The binder, a nanobody, covered a helix and the loop following it on a methylated-DNA--protein-cysteine methyltransferase from an unclassified Helicobacter. A proline-containing stretch near the target's N-terminus and part of its C-terminal end completed the surface.

Target sequence: MHHYFMPTPAGFVIPYIHIIASETGIKSVLLAHQKHLEENPNDLTMACAEALGGYFAGQVFSFDLPLEDEGTPFQKQVWGTLRKIGFGETWSYQDTARAMGLPKHSRAVGGANNKNPILIITPCHRVIGSDGRLVGYGGGIEVKKWLLEHEKKILGLRR

Starting nanobody sequence: QVQLQESGGGLVQAGGSLRLSCAASAAIFRLSSMGWYRQAPGKERAAAAAALIFRSGAAADSVKGRFTISRDNAKNTVYLQMNSLKPEDTAVYYCAAIDLSGPFEAYWGQGTQVTVSS

The structures, and whether each change helped or hurt binding, were computed predictions that no measurement confirmed. Residues were numbered sequentially along each chain, without an antibody numbering scheme. Each step made one change to the parent sequence, meaning the best design up to that point.

Step 1 introduced S32→K in CDR1, and predicted affinity stayed about the same. The serine had made no consistent contact, and the lysine only grazed target E50. Elsewhere, binder W108 gained a hydrogen bond to target Q59, while the losses included the salt bridge from binder K64 to target D64. A positive charge near an acidic residue was apparently not enough to help, and S32 stayed.

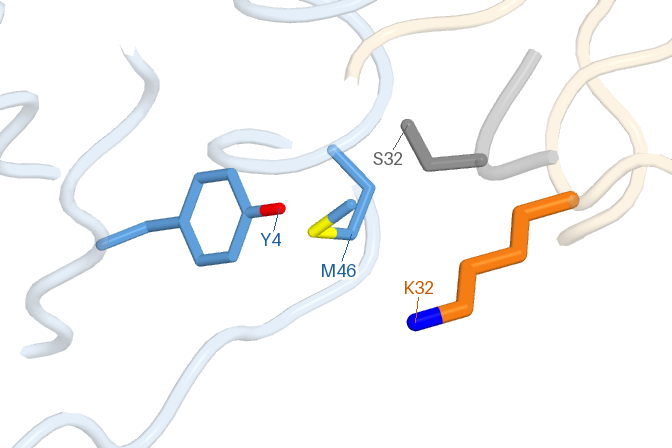
S32→K near target Y4 and M46, with the old side chain in gray, the new one in orange and the target's residues in blue. Dashes in these pictures mark polar contacts in a single prediction; the text follows the consensus of the predictions, so the two can differ.

With S33→W at the next CDR1 position, step 2 ranked far lower. The small serine had rested against E50 on the target helix, whereas the tryptophan variant could not be placed reliably on the target. A bulky indole probably had no room so close to the helix, and the change was dropped.

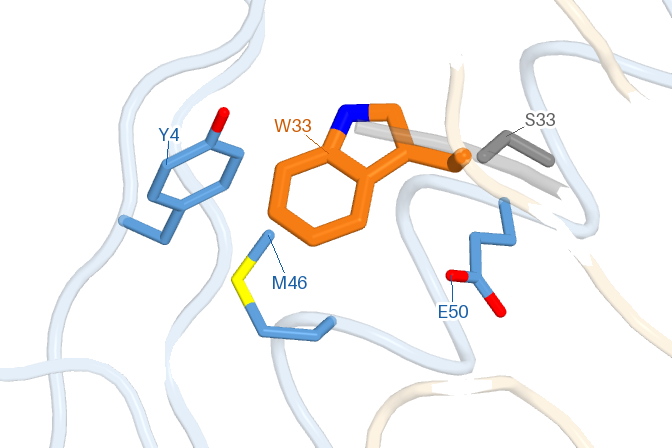
S33→W beside target Y4, M46 and E50.

In step 3, F104→M in CDR3 sharply decreased predicted affinity. The phenylalanine had lain between two parts of the target, touching M6, P7, T8 and P9 on one side and G53, F56 and A57 on the other. No dependable complex emerged with methionine. Although hydrophobic, its flexible chain was presumably a poor substitute for a flat, rigid ring, and F104 was retained.

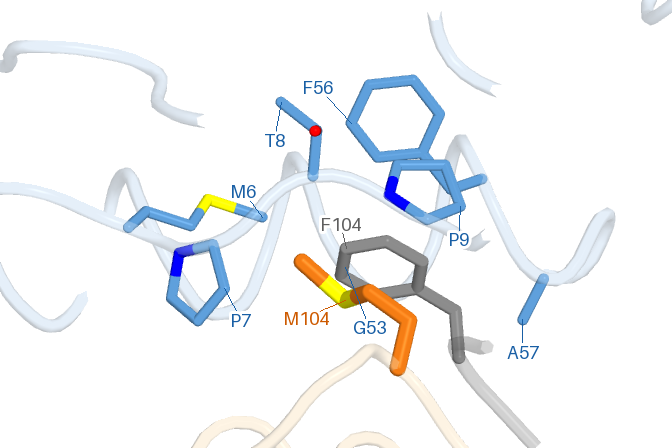
F104→M among target M6, P7, T8, P9, G53, F56 and A57.

Step 4 tried F104→L, and the modelled interface deteriorated severely. The binder's position became uncertain, leaving no leucine contacts to compare with those of the ring. Leucine is shorter and not aromatic, so it may have been unable to span the gap between the target's N-terminal stretch and its helix. It was discarded.

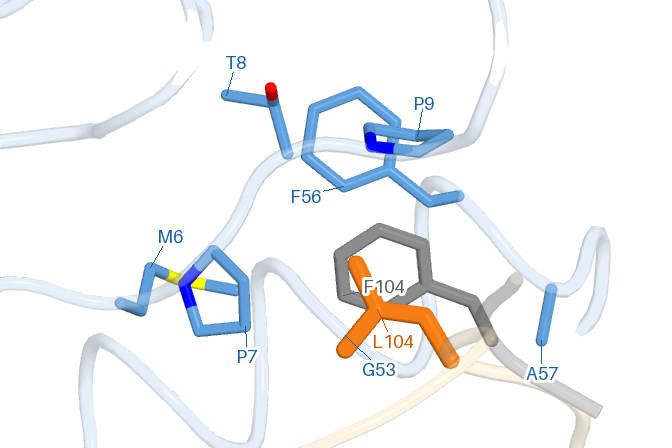
F104→L with target M6 through P9, G53, F56 and A57.

A58→N in CDR2, step 5, left the ranking essentially unchanged. The alanine had brushed target A47, and the asparagine made equally faint contact with target D64 and L65. The added amide seemed to find no firm partner, so the parent sequence kept alanine.

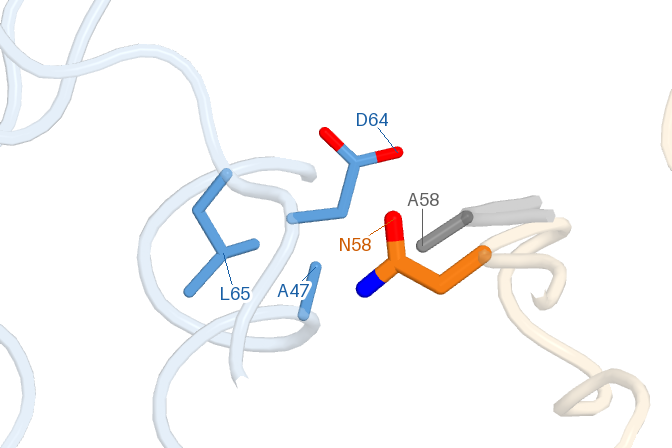
A58→N near target A47, D64 and L65.

Step 6 made S33→I, and predicted affinity decreased greatly. Where serine had sat against target E50, isoleucine gave no trustworthy binding arrangement. Both an aromatic and a branched aliphatic replacement had now fared badly, suggesting that this position needed serine's small size, its hydroxyl, or both. The serine remained.

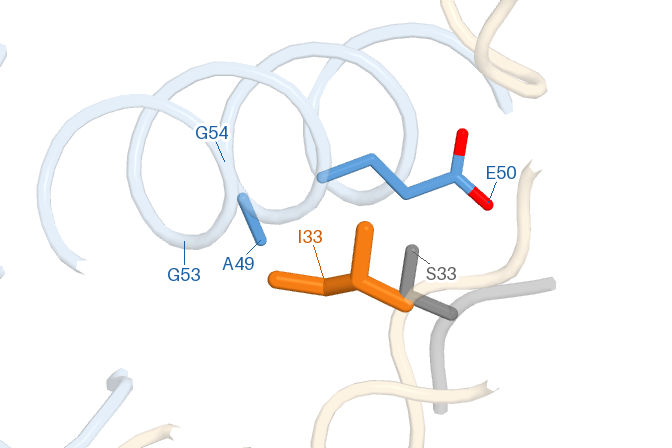
S33→I beside target A49, E50, G53 and G54.

After L100→I in CDR3, step 7 ranked about level with the parent sequence. Both isomers lay against target A49 and E50, so the branching of the side chain appeared to matter little. A backbone hydrogen bond from binder A46 to target R158 disappeared, as did the salt bridge from binder K64 to target D64, at no evident cost. The change was not adopted.

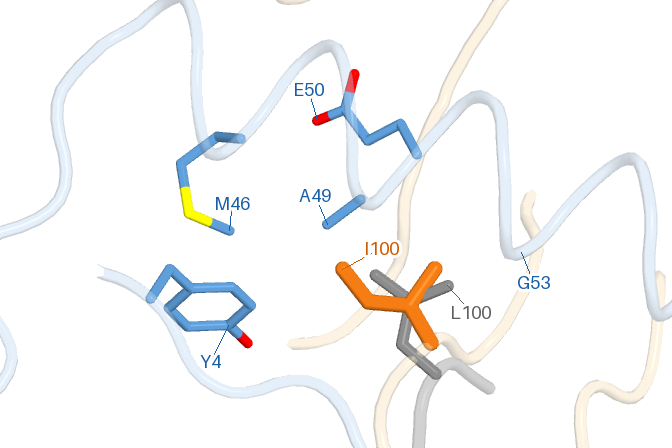
L100→I with target Y4, M46, A49, E50 and G53.

Step 8 put S101→R into CDR3, and predicted affinity increased. Like the serine before it, the arginine only skimmed target P7, and the one difference elsewhere was the loss of the backbone hydrogen bond between binder A46 and target R158. The contacts did not explain the gain. Longer-range attraction to the site's acidic residues was possible, though the lysine added at binder position 32 had brought no such benefit. R101 became part of the parent sequence.

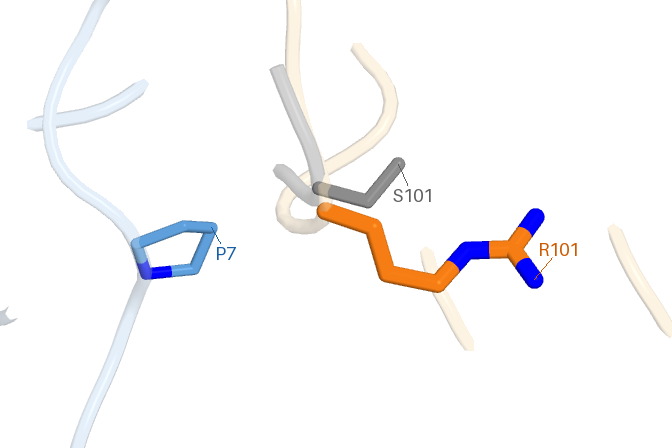
S101→R next to target P7.

Step 9, G102→E in CDR3, ranked far lower. The glycine had made only glancing contact with target P7, while the glutamate pressed against target P9 and A10 and hydrogen-bonded to the A10 backbone. The binder also shifted: its Y37, F54 and A60 met target V60, A47 and D64, respectively, while its S56 left target A47 and its I98 left target A57. The new contacts may have come at the price of a poorer overall fit, and the change was rejected.

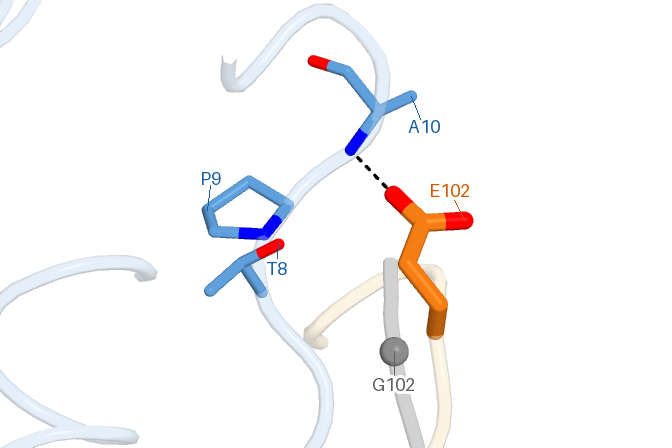
G102→E beside target T8, P9 and A10.

For F104→V in step 10, predicted affinity decreased steeply. In the parent sequence the ring had touched target M6, P7, P9, G53, F56 and A57, but the valine variant had no well-defined placement. Methionine, leucine and valine had all fallen short, which implied that this patch required the size or shape of the ring as well as hydrophobicity. F104 stayed.

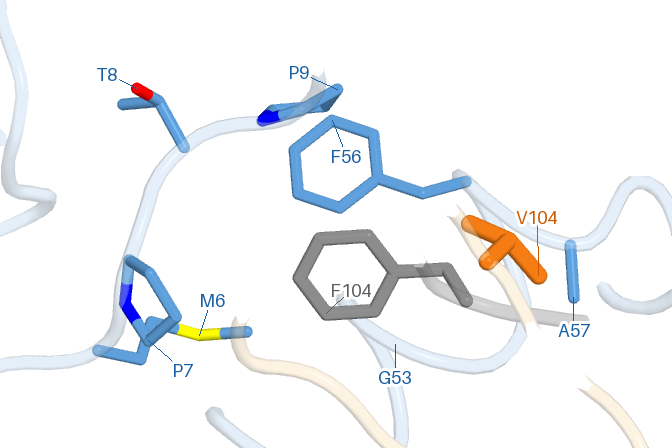
F104→V laid onto the earlier design's pose, with target M6 through P9, G53, F56 and A57.

Step 11 brought A51→N into CDR2, and the modelled interface deteriorated. The alanine had lightly touched Q59 and V60 in the target loop, whereas the asparagine held no stable contact. Binder S33 gained a hydrogen bond to target E50, but binder S56 lost touch with target A47. The larger, polar side chain probably fitted less well beside the loop, and it was not kept.

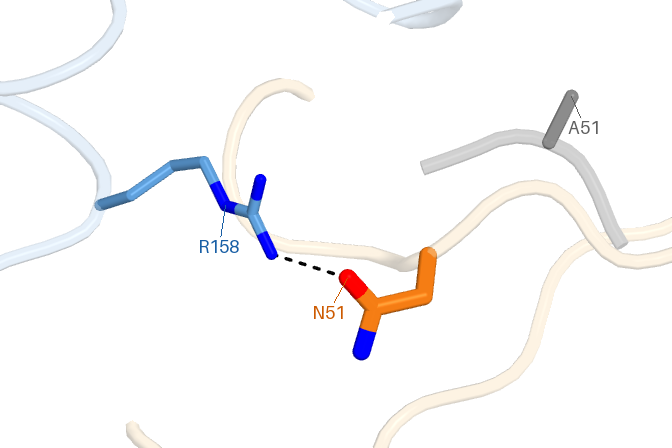
A51→N with target R158, the old binder laid onto the new pose.

G102→W, in step 12, ranked far below the parent sequence. Glycine's marginal contact with target P7 gave way to a complex that could not be modelled with confidence. Since glutamate and tryptophan differ so much in chemistry, their shared result suggested that CDR3 needed either the empty space or the backbone freedom of glycine, which was retained.

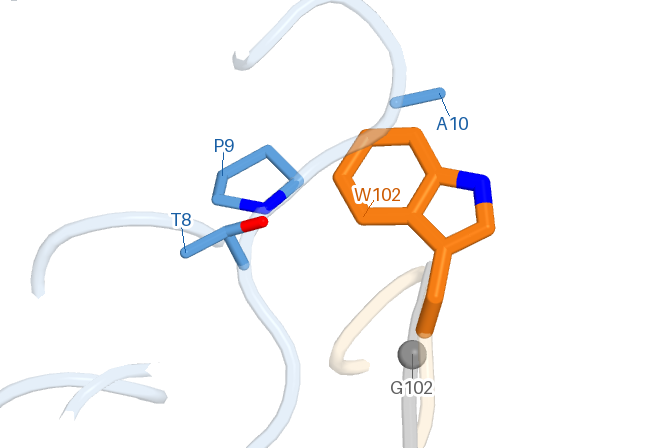
G102→W near target T8, P9 and A10.

Step 13 tested I98→Q in CDR3 and produced a large decrease in predicted affinity. The isoleucine had covered target G53 and A57, and the glutamine variant found no convincing position on the target. Those two small residues, a helical turn apart, offered a shallow nonpolar surface where an amide would probably have shed water without gaining hydrogen bonds. I98 was kept.

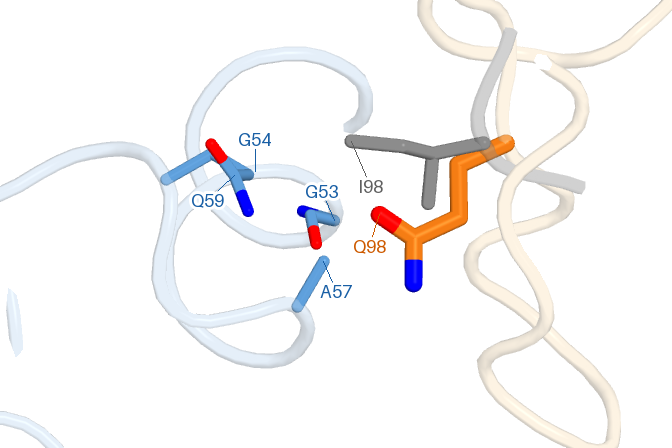
I98→Q laid onto the earlier design's pose, with target G53, G54, A57 and Q59.

With S56→N in CDR2 at step 14, the modelled interface deteriorated badly. The serine had nestled against target A47 and E50, with a backbone hydrogen bond to E50. Asparagine left the binding geometry unresolved, perhaps because a larger side chain crowded the approach of CDR2 to the target. The change was set aside.

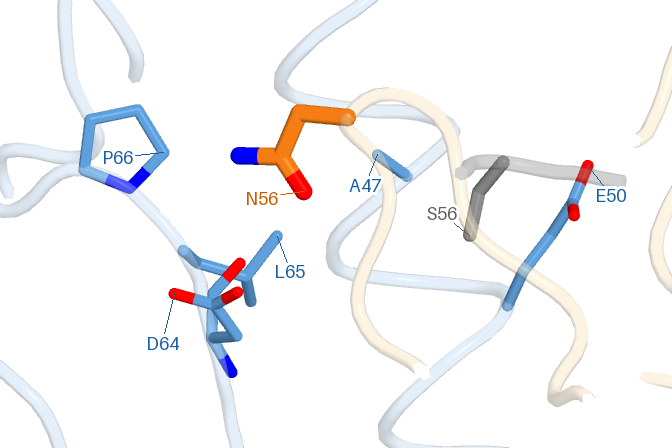
S56→N laid onto the earlier design's pose, with target A47, E50, D64, L65 and P66.

Step 15 made R101→P and ranked much lower. Although the arginine had scarcely reached target P7, the proline variant yielded no reliable complex. Serine and arginine had both been tolerated here, so the likelier cause lay in the backbone: proline restricts its angles and removes an amide hydrogen, which could have distorted CDR3. R101 remained.

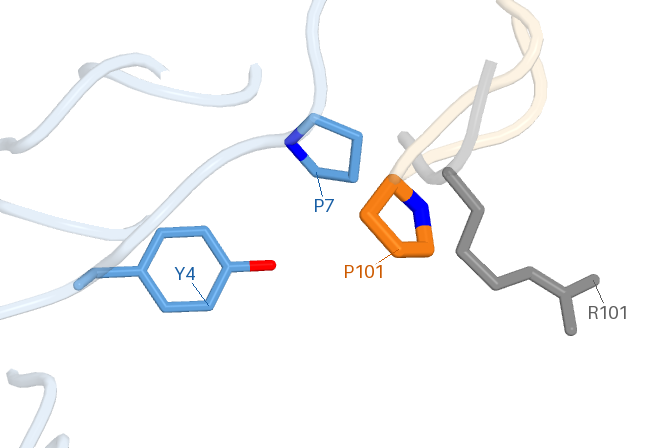
R101→P near target Y4 and P7.

In step 16, S56→G greatly increased predicted affinity. The serine's contacts with target A47 and E50 were replaced by a hydrogen bond between the glycine backbone and the backbone of target D64, and the binder moved on the surface. Binder R55 gained a salt bridge to target D43 and contact with target A47, and binder A51 settled against target Q59, while binder F104 lost contact with target P7. Taken with the asparagine result, this suggested that a side chain at position 56 had obstructed a more favorable seating of CDR2, or that this seating needed glycine's flexibility. G56 joined R101 in the parent sequence.

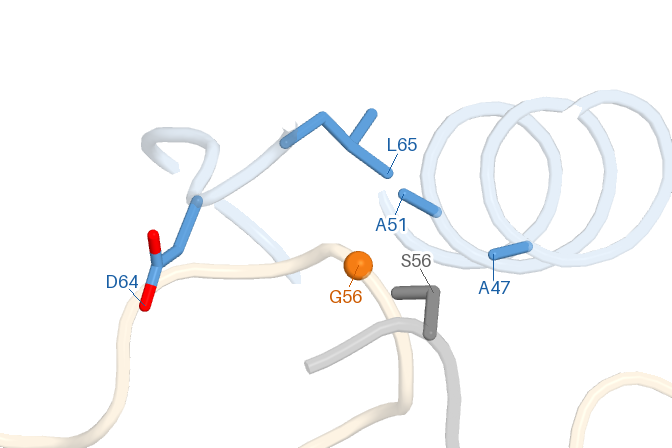
S56→G with target A47, A51, D64 and L65, the old binder laid onto the new pose.

A50→S in CDR2, step 17, left predicted affinity about where it was. Alanine and serine each rested against target F61, and the added hydroxyl seemed neither to disturb that contact nor to contribute a bond. The alanine was kept.

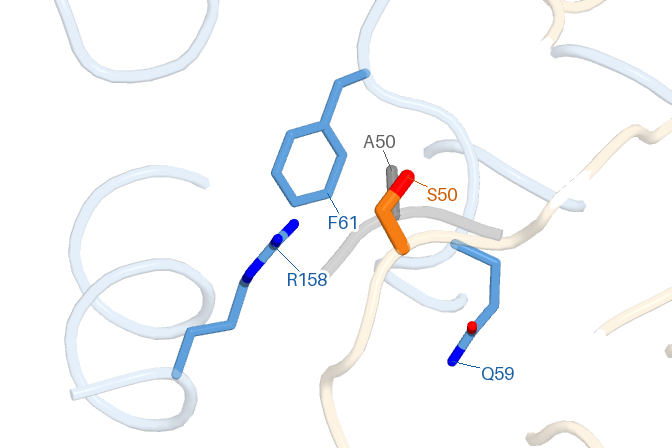
A50→S beside target Q59, F61 and R158.

Step 18 repeated L100→I, now alongside G56 and R101, and it ranked about the same as the parent sequence. Isoleucine preserved leucine's contacts with target A49 and E50 and also reached target Y4. The extra contact brought no clear advantage, so L100 stayed.

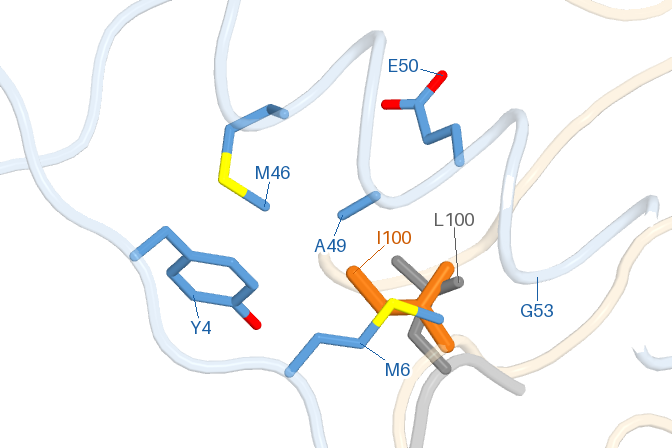
L100→I with target Y4, M6, M46, A49, E50 and G53.

The best design overall carried S56→G + S101→R. It ranked far higher than the starting nanobody, and its interface was predicted with confidence.

Final nanobody sequence: QVQLQESGGGLVQAGGSLRLSCAASAAIFRLSSMGWYRQAPGKERAAAAAALIFRGGAAADSVKGRFTISRDNAKNTVYLQMNSLKPEDTAVYYCAAIDLRGPFEAYWGQGTQVTVSS

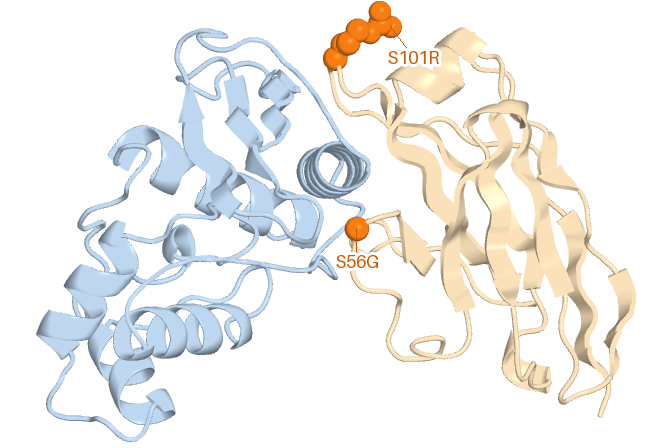
The whole final complex, with the target in pale blue, the binder in pale orange and the positions of S56→G + S101→R as orange spheres.

The predictions favored a binder whose CDR3 covered the target's nonpolar patch with well-fitted hydrophobic side chains. Binder F104 set an aromatic ring among target M6, T8, P9, G53, F56 and A57, and binder I98 lay over target G53, A57 and Q59. Either leucine or isoleucine served at binder position 100, against target A49 and E50. Within the same loop, glycine was preferred at 102 and arginine at 101, although direct contacts did not account for the arginine's benefit.

They also favored small residues where the binder came close to the target helix and loop. Binder S33 hydrogen-bonded to the backbone of target E50, and binder A51, G56 and A58 paired backbone to backbone with target Q59, D64 and S62, respectively. Glycine at 56 gave the largest predicted gain, and either alanine or serine suited binder position 50, against target F61. Around these, binder R55 formed salt bridges with target D43 and E50, binder R71 also paired with target E50, and binder Y37 and F54 met target Q59, though none of these binder positions was varied.

The changes to avoid, by these predictions, were non-aromatic replacements for binder F104, a polar amide at 98, bulky hydrophobic residues at 33, asparagine at 51 or 56, proline at 101, and glutamate or tryptophan in place of G102.